The target is a putative transcription regulator with an HTH domain, from Acidobacteriota.

Target sequence: MEKMAVKAINKAAYGRLLLRTLPCLIETEEENGRVVAFLEKLDTRGDLTAEEEKLAELLTLLVRQFEDTHYQLGEASPVEALRAFMEFRSLRQRDLIPVFGASSVVSDVLNGKRSISKTHARKLAEFFHASISHFI

Starting nanobody, numbered sequentially along the chain: EVQLVESGGGVVQPGGSLRLSCAASGSTFRIAWMAWYRQAPGKQRELVALILRNGLILSADSVKGRFTISRVNAKDTVYLQMNSLRPEDTALYYCYMYQKRGSNYLEYWGQGTLVTVSS

Modelled complex:
Amino acid sequence: MEKMAVKAINKAAYGRLLLRTLPCLIETEEENGRVVAFLEKLDTRGDLTAEEEKLAELLTLLVRQFEDTHYQLGEASPVEALRAFMEFRSLRQRDLIPVFGASSVVSDVLNGKRSISKTHARKLAEFFHASISHFI
Amino acid sequence: EVQLVESGGGVVQPGGSLRLSCAASGSTFRIAWMAWYRQAPGKQRELVALILRNGLILSADSVKGRFTISRVNAKDTVYLQMNSLRPEDTALYYCYMYQKRGSNYLEYWGQGTLVTVSS
């Protein structure tokens, strides 16, 4: 059985990351946007160092605190709700073509390139037998 | 390196209760949802319940009214309260996390915790 190991971080490398990013409690939407953009860059790159993982954990906590304080809890991301309903029903994108009309539209919606129209939200609510509010 | 650690499984009599827990460690940026799946011997793995970041809950019909998924707001921890357990609930229960990472979505699975309901 492997021993549980605490990931060691290089203090100098972590210090340089902290100096570059200057983590603080987030108080404005502009600041939150900057931190989210940094986290998205790390996520896109992948293969993070231990120091980058530690910093991402801290910044994620700060972003979550800001968003929980400044956005109403319970507001759904329509795309995240759609993906959850699809997962629960084991559906693939092509199974939504009857709702959206074309596979390109389904893909654009799921990737955030196109918003869900009220017409499509109503069709999704009917398709899933769910409240339309999940999709708006 | 996100890791999911389950606990709370065990042996219980029919009609009994158990509470499973799962904690995510590592970078958990923008979790879309967390869920519990189960796999009974000789059956396919099935989704039992899930909870989105905004609190939306979806549950399988077979467990509605008996199982409740919940989440602790300040932590990436999800629970499954299982009441009125039946022998058919015997399975290996897996924690699952679906995370948005940039423009991609990633899946993480726990190792599973065994629940046995025996008379």

Every structure and outcome here reflects a computational prediction of the interface, and none is a laboratory measurement.

## Mutant 1: positions 52 and 53

Replacing the nanobody's Leu52 with Ile and Arg53 with Pro, both in CDR2, gives a predicted loss. Neither the mutant nor the starting nanobody is placed reliably on the target, so contacts cannot explain the difference. The starting sequence remains the working design.

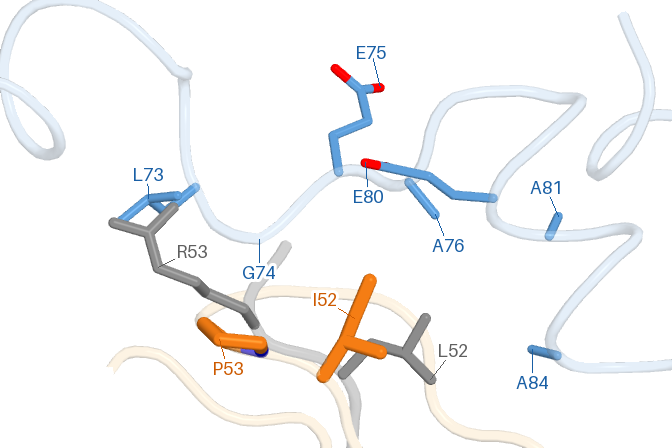
Leu52 to Ile and Arg53 to Pro near target Glu75, Ala76, Glu80, Ala81 and Ala84, with old side chains gray, new ones orange and target residues blue. Each close-up shows one of several predicted models, with close polar atoms joined by dashes; the description keeps to bonds found in a majority of the models.

## Mutant 2: positions 29 and 30

Phe29 to Ser and Arg30 to Gly, in CDR1, leave predicted affinity essentially unchanged. With the binding mode still unresolved, this says little about either side chain, and the pair is not kept.

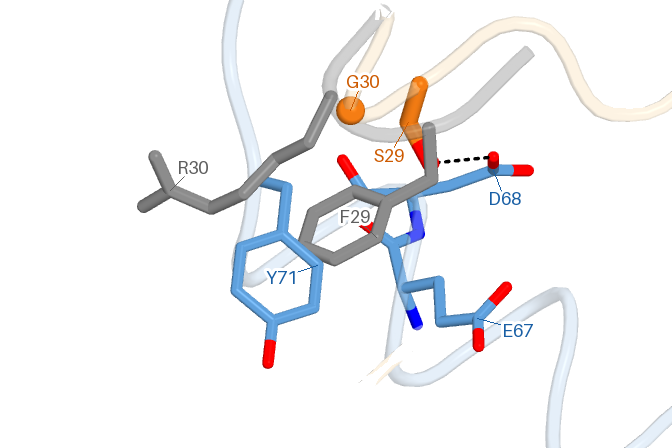
Phe29 to Ser and Arg30 to Gly near target Glu67, Asp68 and Tyr71, with the old binder overlaid on the new pose.

## Mutant 3: positions 29 and 52

With Phe29 to Val and Leu52 to Arg, the nanobody underperforms in silico. One replacement shrinks a hydrophobic side chain and the other adds a charge, but the placement is too uncertain to blame either. Both are dropped.

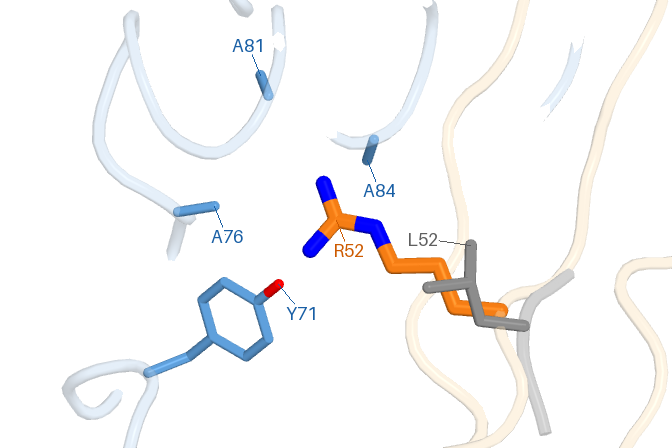
Leu52 to Arg near target Tyr71, Ala76, Ala81 and Ala84, with the old binder overlaid on the new pose.

## Mutant 4: positions 26 and 56

Gly26 to Ser in CDR1 and Leu56 to Met in CDR2 together decrease predicted affinity. There are again no dependable contacts to interpret, and the starting sequence stands.

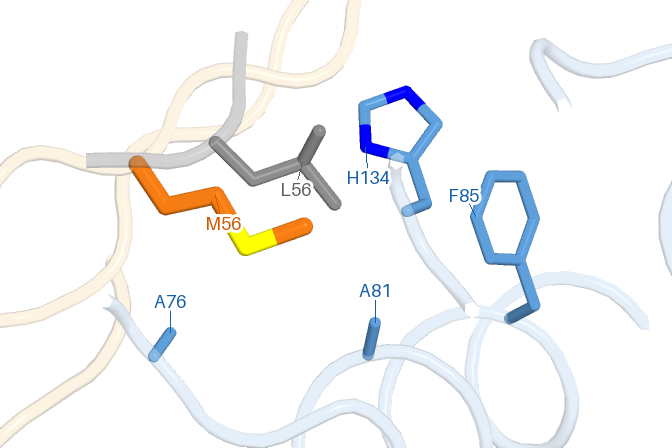
Leu56 to Met near target Ala76, Ala81, Phe85 and His134.

## Mutant 5: position 32

Ala32 to Val, in CDR1, brings a large predicted gain. The nanobody now adopts a defined position, with Val32 resting against target Glu80. Glutamate has a nonpolar stretch below its charged tip, and the extra methyl groups of valine may fit against it or help shape the loop. This mutant becomes the working design.

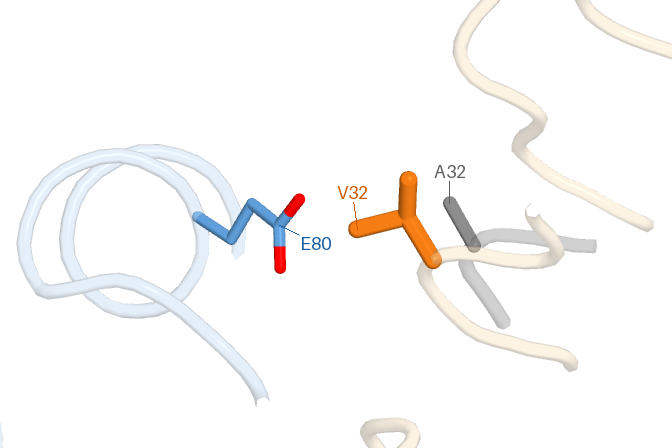
Ala32 to Val beside target Glu80.

## Mutant 6: positions 53 and 107

Arg53 to Ser, with Glu107 to Lys in CDR3, is predicted to stabilize the complex. Arg53 lay against target Ala76 and formed a salt bridge with Glu80. Ser53 instead hydrogen-bonds to the backbone of target Glu75, while the nanobody's Arg30 trades target Glu67 for Glu80. Its CDR1 neighbors Ser27 and Phe29 let go of target Asp43 and Val36, respectively.

Position 107 has no persistent contact before or after, although a positive charge might suit this acidic surface. The two effects cannot be separated, and both replacements are carried forward.

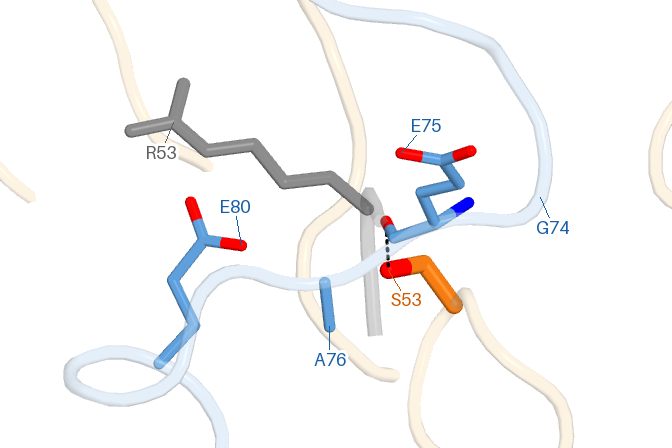
Arg53 to Ser near target Gly74, Glu75, Ala76 and Glu80.

## Mutant 7: position 33

Predicted affinity decreases sharply when Trp33, in CDR1, becomes Thr. The indole ring covered target Arg83, Ala84 and Glu87, and without it the nanobody no longer settles into a reliable position. Threonine is probably too small to span this patch of helix. Trp33 stays.

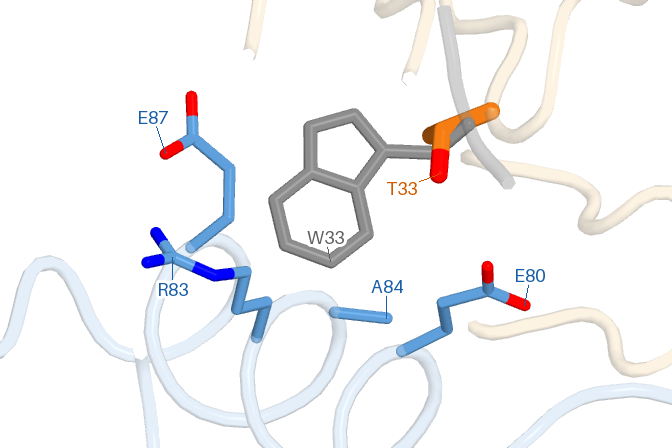
Trp33 to Thr near target Glu80, Arg83, Ala84 and Glu87.

## Mutant 8: positions 53 and 98

Ser53 to Lys, combined with Tyr98 to Asp in CDR3, produces a predicted loss. Lys53 gives up serine's backbone hydrogen bond, lies along target Glu75 and Ala76, and pairs with Glu80, which the nanobody's Arg30 releases. Asp98 turns tyrosine's hydrogen bond to target Arg83 into a salt bridge. The new charge pairs apparently do not repay what they displace, and neither replacement is kept.

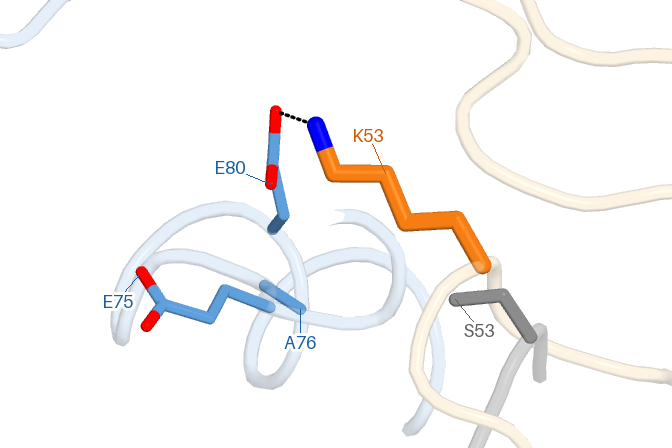
Ser53 to Lys near target Glu75, Ala76 and Glu80.

## Mutant 9: positions 27 and 58

The mutant carrying Ser27 to Thr and Leu58 to Phe underperforms badly in silico. Position 27 has no lasting contact in either form. In CDR2, Phe58 meets the same target residues as leucine did, Ala84, Phe85 and Phe88, but the nanobody's Leu50 loses its hold on Ala84. The ring may crowd this hydrophobic patch, though its effect is not isolated. Both replacements are set aside.

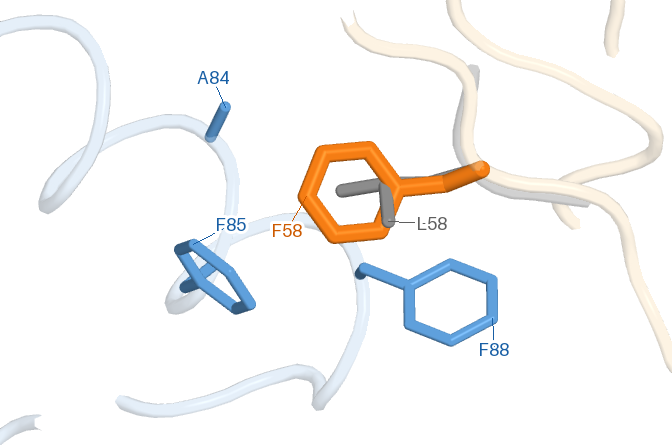
Leu58 to Phe near target Ala84, Phe85 and Phe88.

## Mutant 10: position 33

Trp33 to Phe is about neutral for predicted affinity. The smaller ring keeps target Ala84 and Glu87 but gives up Arg83. The nanobody's Tyr98 now leans on that arginine, and its Tyr96 gains contact and a hydrogen bond with target Glu87. These neighbors seem to compensate, provided position 33 remains a sizable aromatic. The working design retains Trp33.

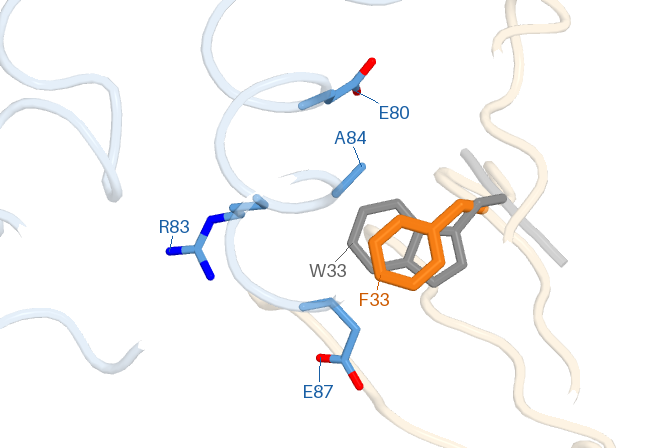
Trp33 to Phe near target Glu80, Arg83, Ala84 and Glu87.

## Mutant 11: position 98

On its own, Tyr98 to Asp is predicted to destabilize the complex. Tyrosine hydrogen-bonded to target Arg83, whereas the shorter aspartate only grazes it. A new salt bridge from the nanobody's Lys100 to target Glu80 does not appear to make up for this, and Tyr98 is retained.

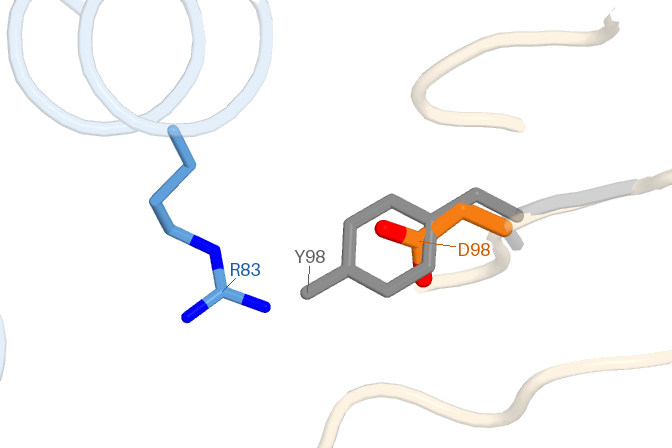
Tyr98 to Asp beside target Arg83.

## Mutant 12: positions 33 and 52

Trp33 to Phe together with Leu52 to Ile outperforms the working design in silico. Phe33 again covers target Ala84 and Glu87. Leu52 touched target Ala76 and Ala81, while Ile52 sits on Ala81 and Ala84, whose small side chains leave room for a branched hydrophobic partner. The nanobody's Ser53 and Asn54 release target Glu75 and Ala76, and its Arg30 settles against target Glu67 and Asp68, forming a salt bridge with the latter.

Since Phe33 alone was neutral, the gain probably comes from Ile52 or from its fit with Phe33. Both enter the working design.

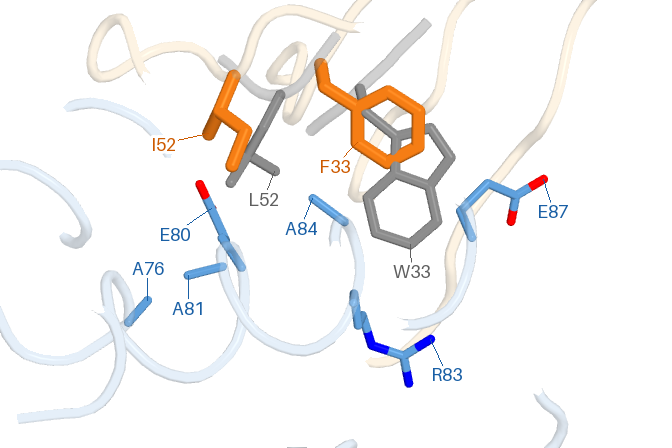
Trp33 to Phe and Leu52 to Ile near target Ala76, Glu80, Ala81, Arg83, Ala84 and Glu87.

## Mutant 13: position 29

A large predicted loss follows Phe29 to Ser. The phenyl ring nestled against target Leu39, Thr60 and Val63, whereas serine merely brushes Arg64. The neighboring Arg30 also loses target Glu67 and Asp68, so the ring probably anchors CDR1. Its removal in mutant 2 may have gone unpenalized because no defined interface existed yet. Phe29 stays.

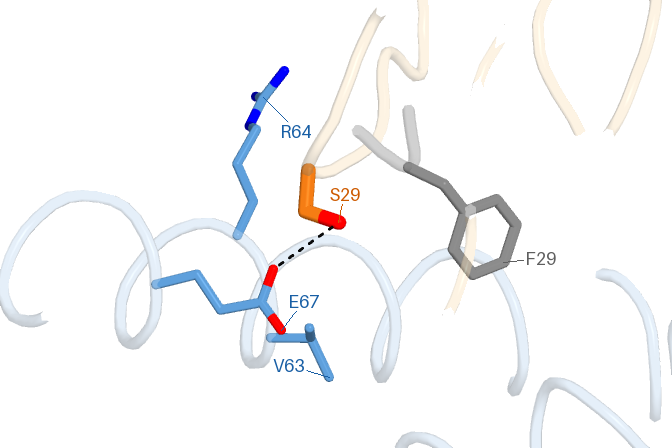
Phe29 to Ser near target Val63, Arg64 and Glu67, with the old binder overlaid on the new pose.

## Mutant 14: positions 98 and 103

Tyr98 to Asp and Ser103 to Asp, both in CDR3, decrease predicted affinity. Asp98 forms a salt bridge with target Arg83 in place of tyrosine's hydrogen bond and ring contact. Asp103 engages target Asn111, which serine scarcely reached, and pairs with target Lys113. However, the nanobody shifts, separating its Ser27 from target Thr60 and its Arg30 from target Asp68. The rearrangement may cost more than the charges return, and the mutant is dropped.

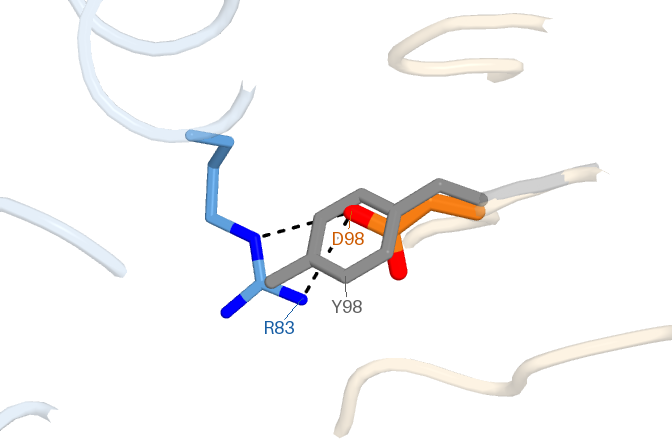
Tyr98 to Asp beside target Arg83, with the old binder overlaid on the new pose.

## Mutant 15: position 98

Tyr98 to Asp alone, now alongside Phe33 and Ile52, is predicted to destabilize the complex strongly. The salt bridge to target Arg83 forms, but the ring contact is gone, and CDR1 loosens from target Thr60, Glu67 and Asp68. Tyrosine's reach and flat surface appear to serve this arginine better than an opposite charge does. The working design is unchanged.

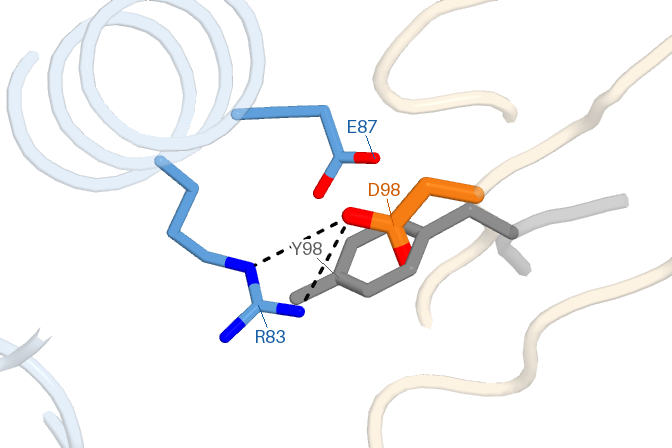
Tyr98 to Asp near target Arg83 and Glu87.

## Mutant 16: positions 53 and 103

Pairing Ser53 to Lys with Ser103 to Asp gives a large predicted loss. Ser53 only skimmed target Tyr71 and Glu80, while Lys53 forms a salt bridge with Glu80. Asp103 finds no stable partner. The nanobody shifts, and CDR1 again loses target Thr60 and Asp68. Lys53 may compete with Arg30 for the target's Glu80, but either replacement could be responsible, and neither is adopted.

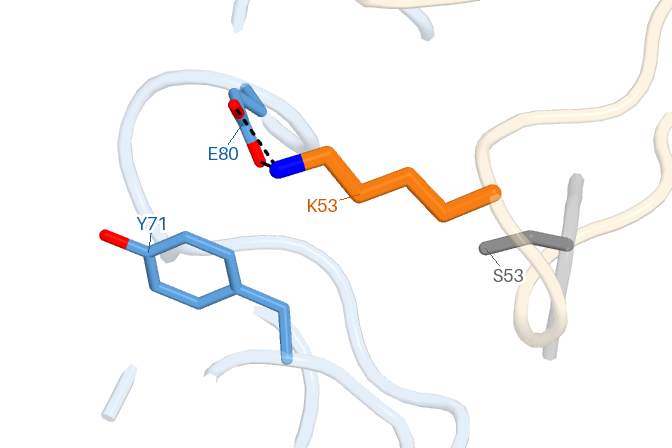
Ser53 to Lys near target Tyr71 and Glu80.

## Mutant 17: position 50

Leu50 to Phe, in CDR2, underperforms by a wide margin in silico. Leucine fitted against target Ala84, and with phenylalanine the nanobody's placement becomes uncertain. The nanobody's Phe33 and Ile52 also meet that alanine, so there is probably no room for another ring. Leu50 is kept.

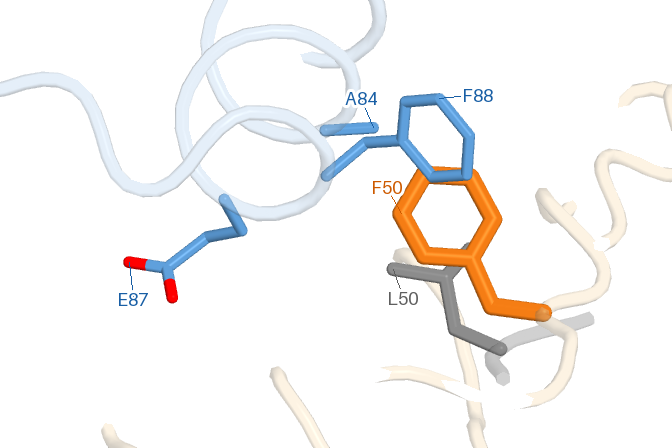
Leu50 to Phe near target Ala84, Glu87 and Phe88.

## The final design

The best design overall is mutant 12, which carries Ala32 to Val, Trp33 to Phe, Leu52 to Ile, Arg53 to Ser and Glu107 to Lys. It far outperforms the starting nanobody in silico, and its interface is predicted with confidence.

Final sequence: EVQLVESGGGVVQPGGSLRLSCAASGSTFRIVFMAWYRQAPGKQRELVALIISNGLILSADSVKGRFTISRVNAKDTVYLQMNSLRPEDTALYYCYMYQKRGSNYLKYWGQGTLVTVSS

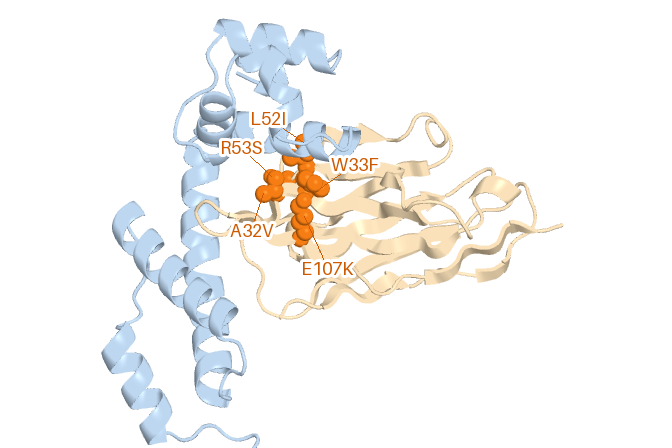
The final complex, with the target pale blue, the nanobody pale orange and side chains that differ from the start as orange spheres.

## What this target wants

The predictions favor a closely fitted hydrophobic core along the target helix running from Glu80 to Phe88. On the nanobody, this means Val32 against target Glu80, an aromatic at 33 over target Ala84 and Glu87, and aliphatic side chains at 50, 52 and 58 across target Ala81, Ala84, Phe85 and Phe88. Phe29 supplies a second anchor on target Leu39, Thr60 and Val63.

Around this core, the modelled interface favors tyrosine at 98 for target Arg83, and positive charges facing the target's acidic residues. The nanobody's Arg30 pairs with target Asp68 and Glu80, and its Lys100, Arg101 and Lys107 pair with target Glu67, Asp43 and Glu87, respectively, though none of these charges is tested alone.

The predictions disfavor small polar side chains at 29 and 33, phenylalanine at 50 and aspartate at 98. With less certainty, they also favor leucine over phenylalanine at 58 and serine over a long basic residue at 53. Added salt bridges are a poor guide here, since they repeatedly accompany predicted losses when existing contacts give way.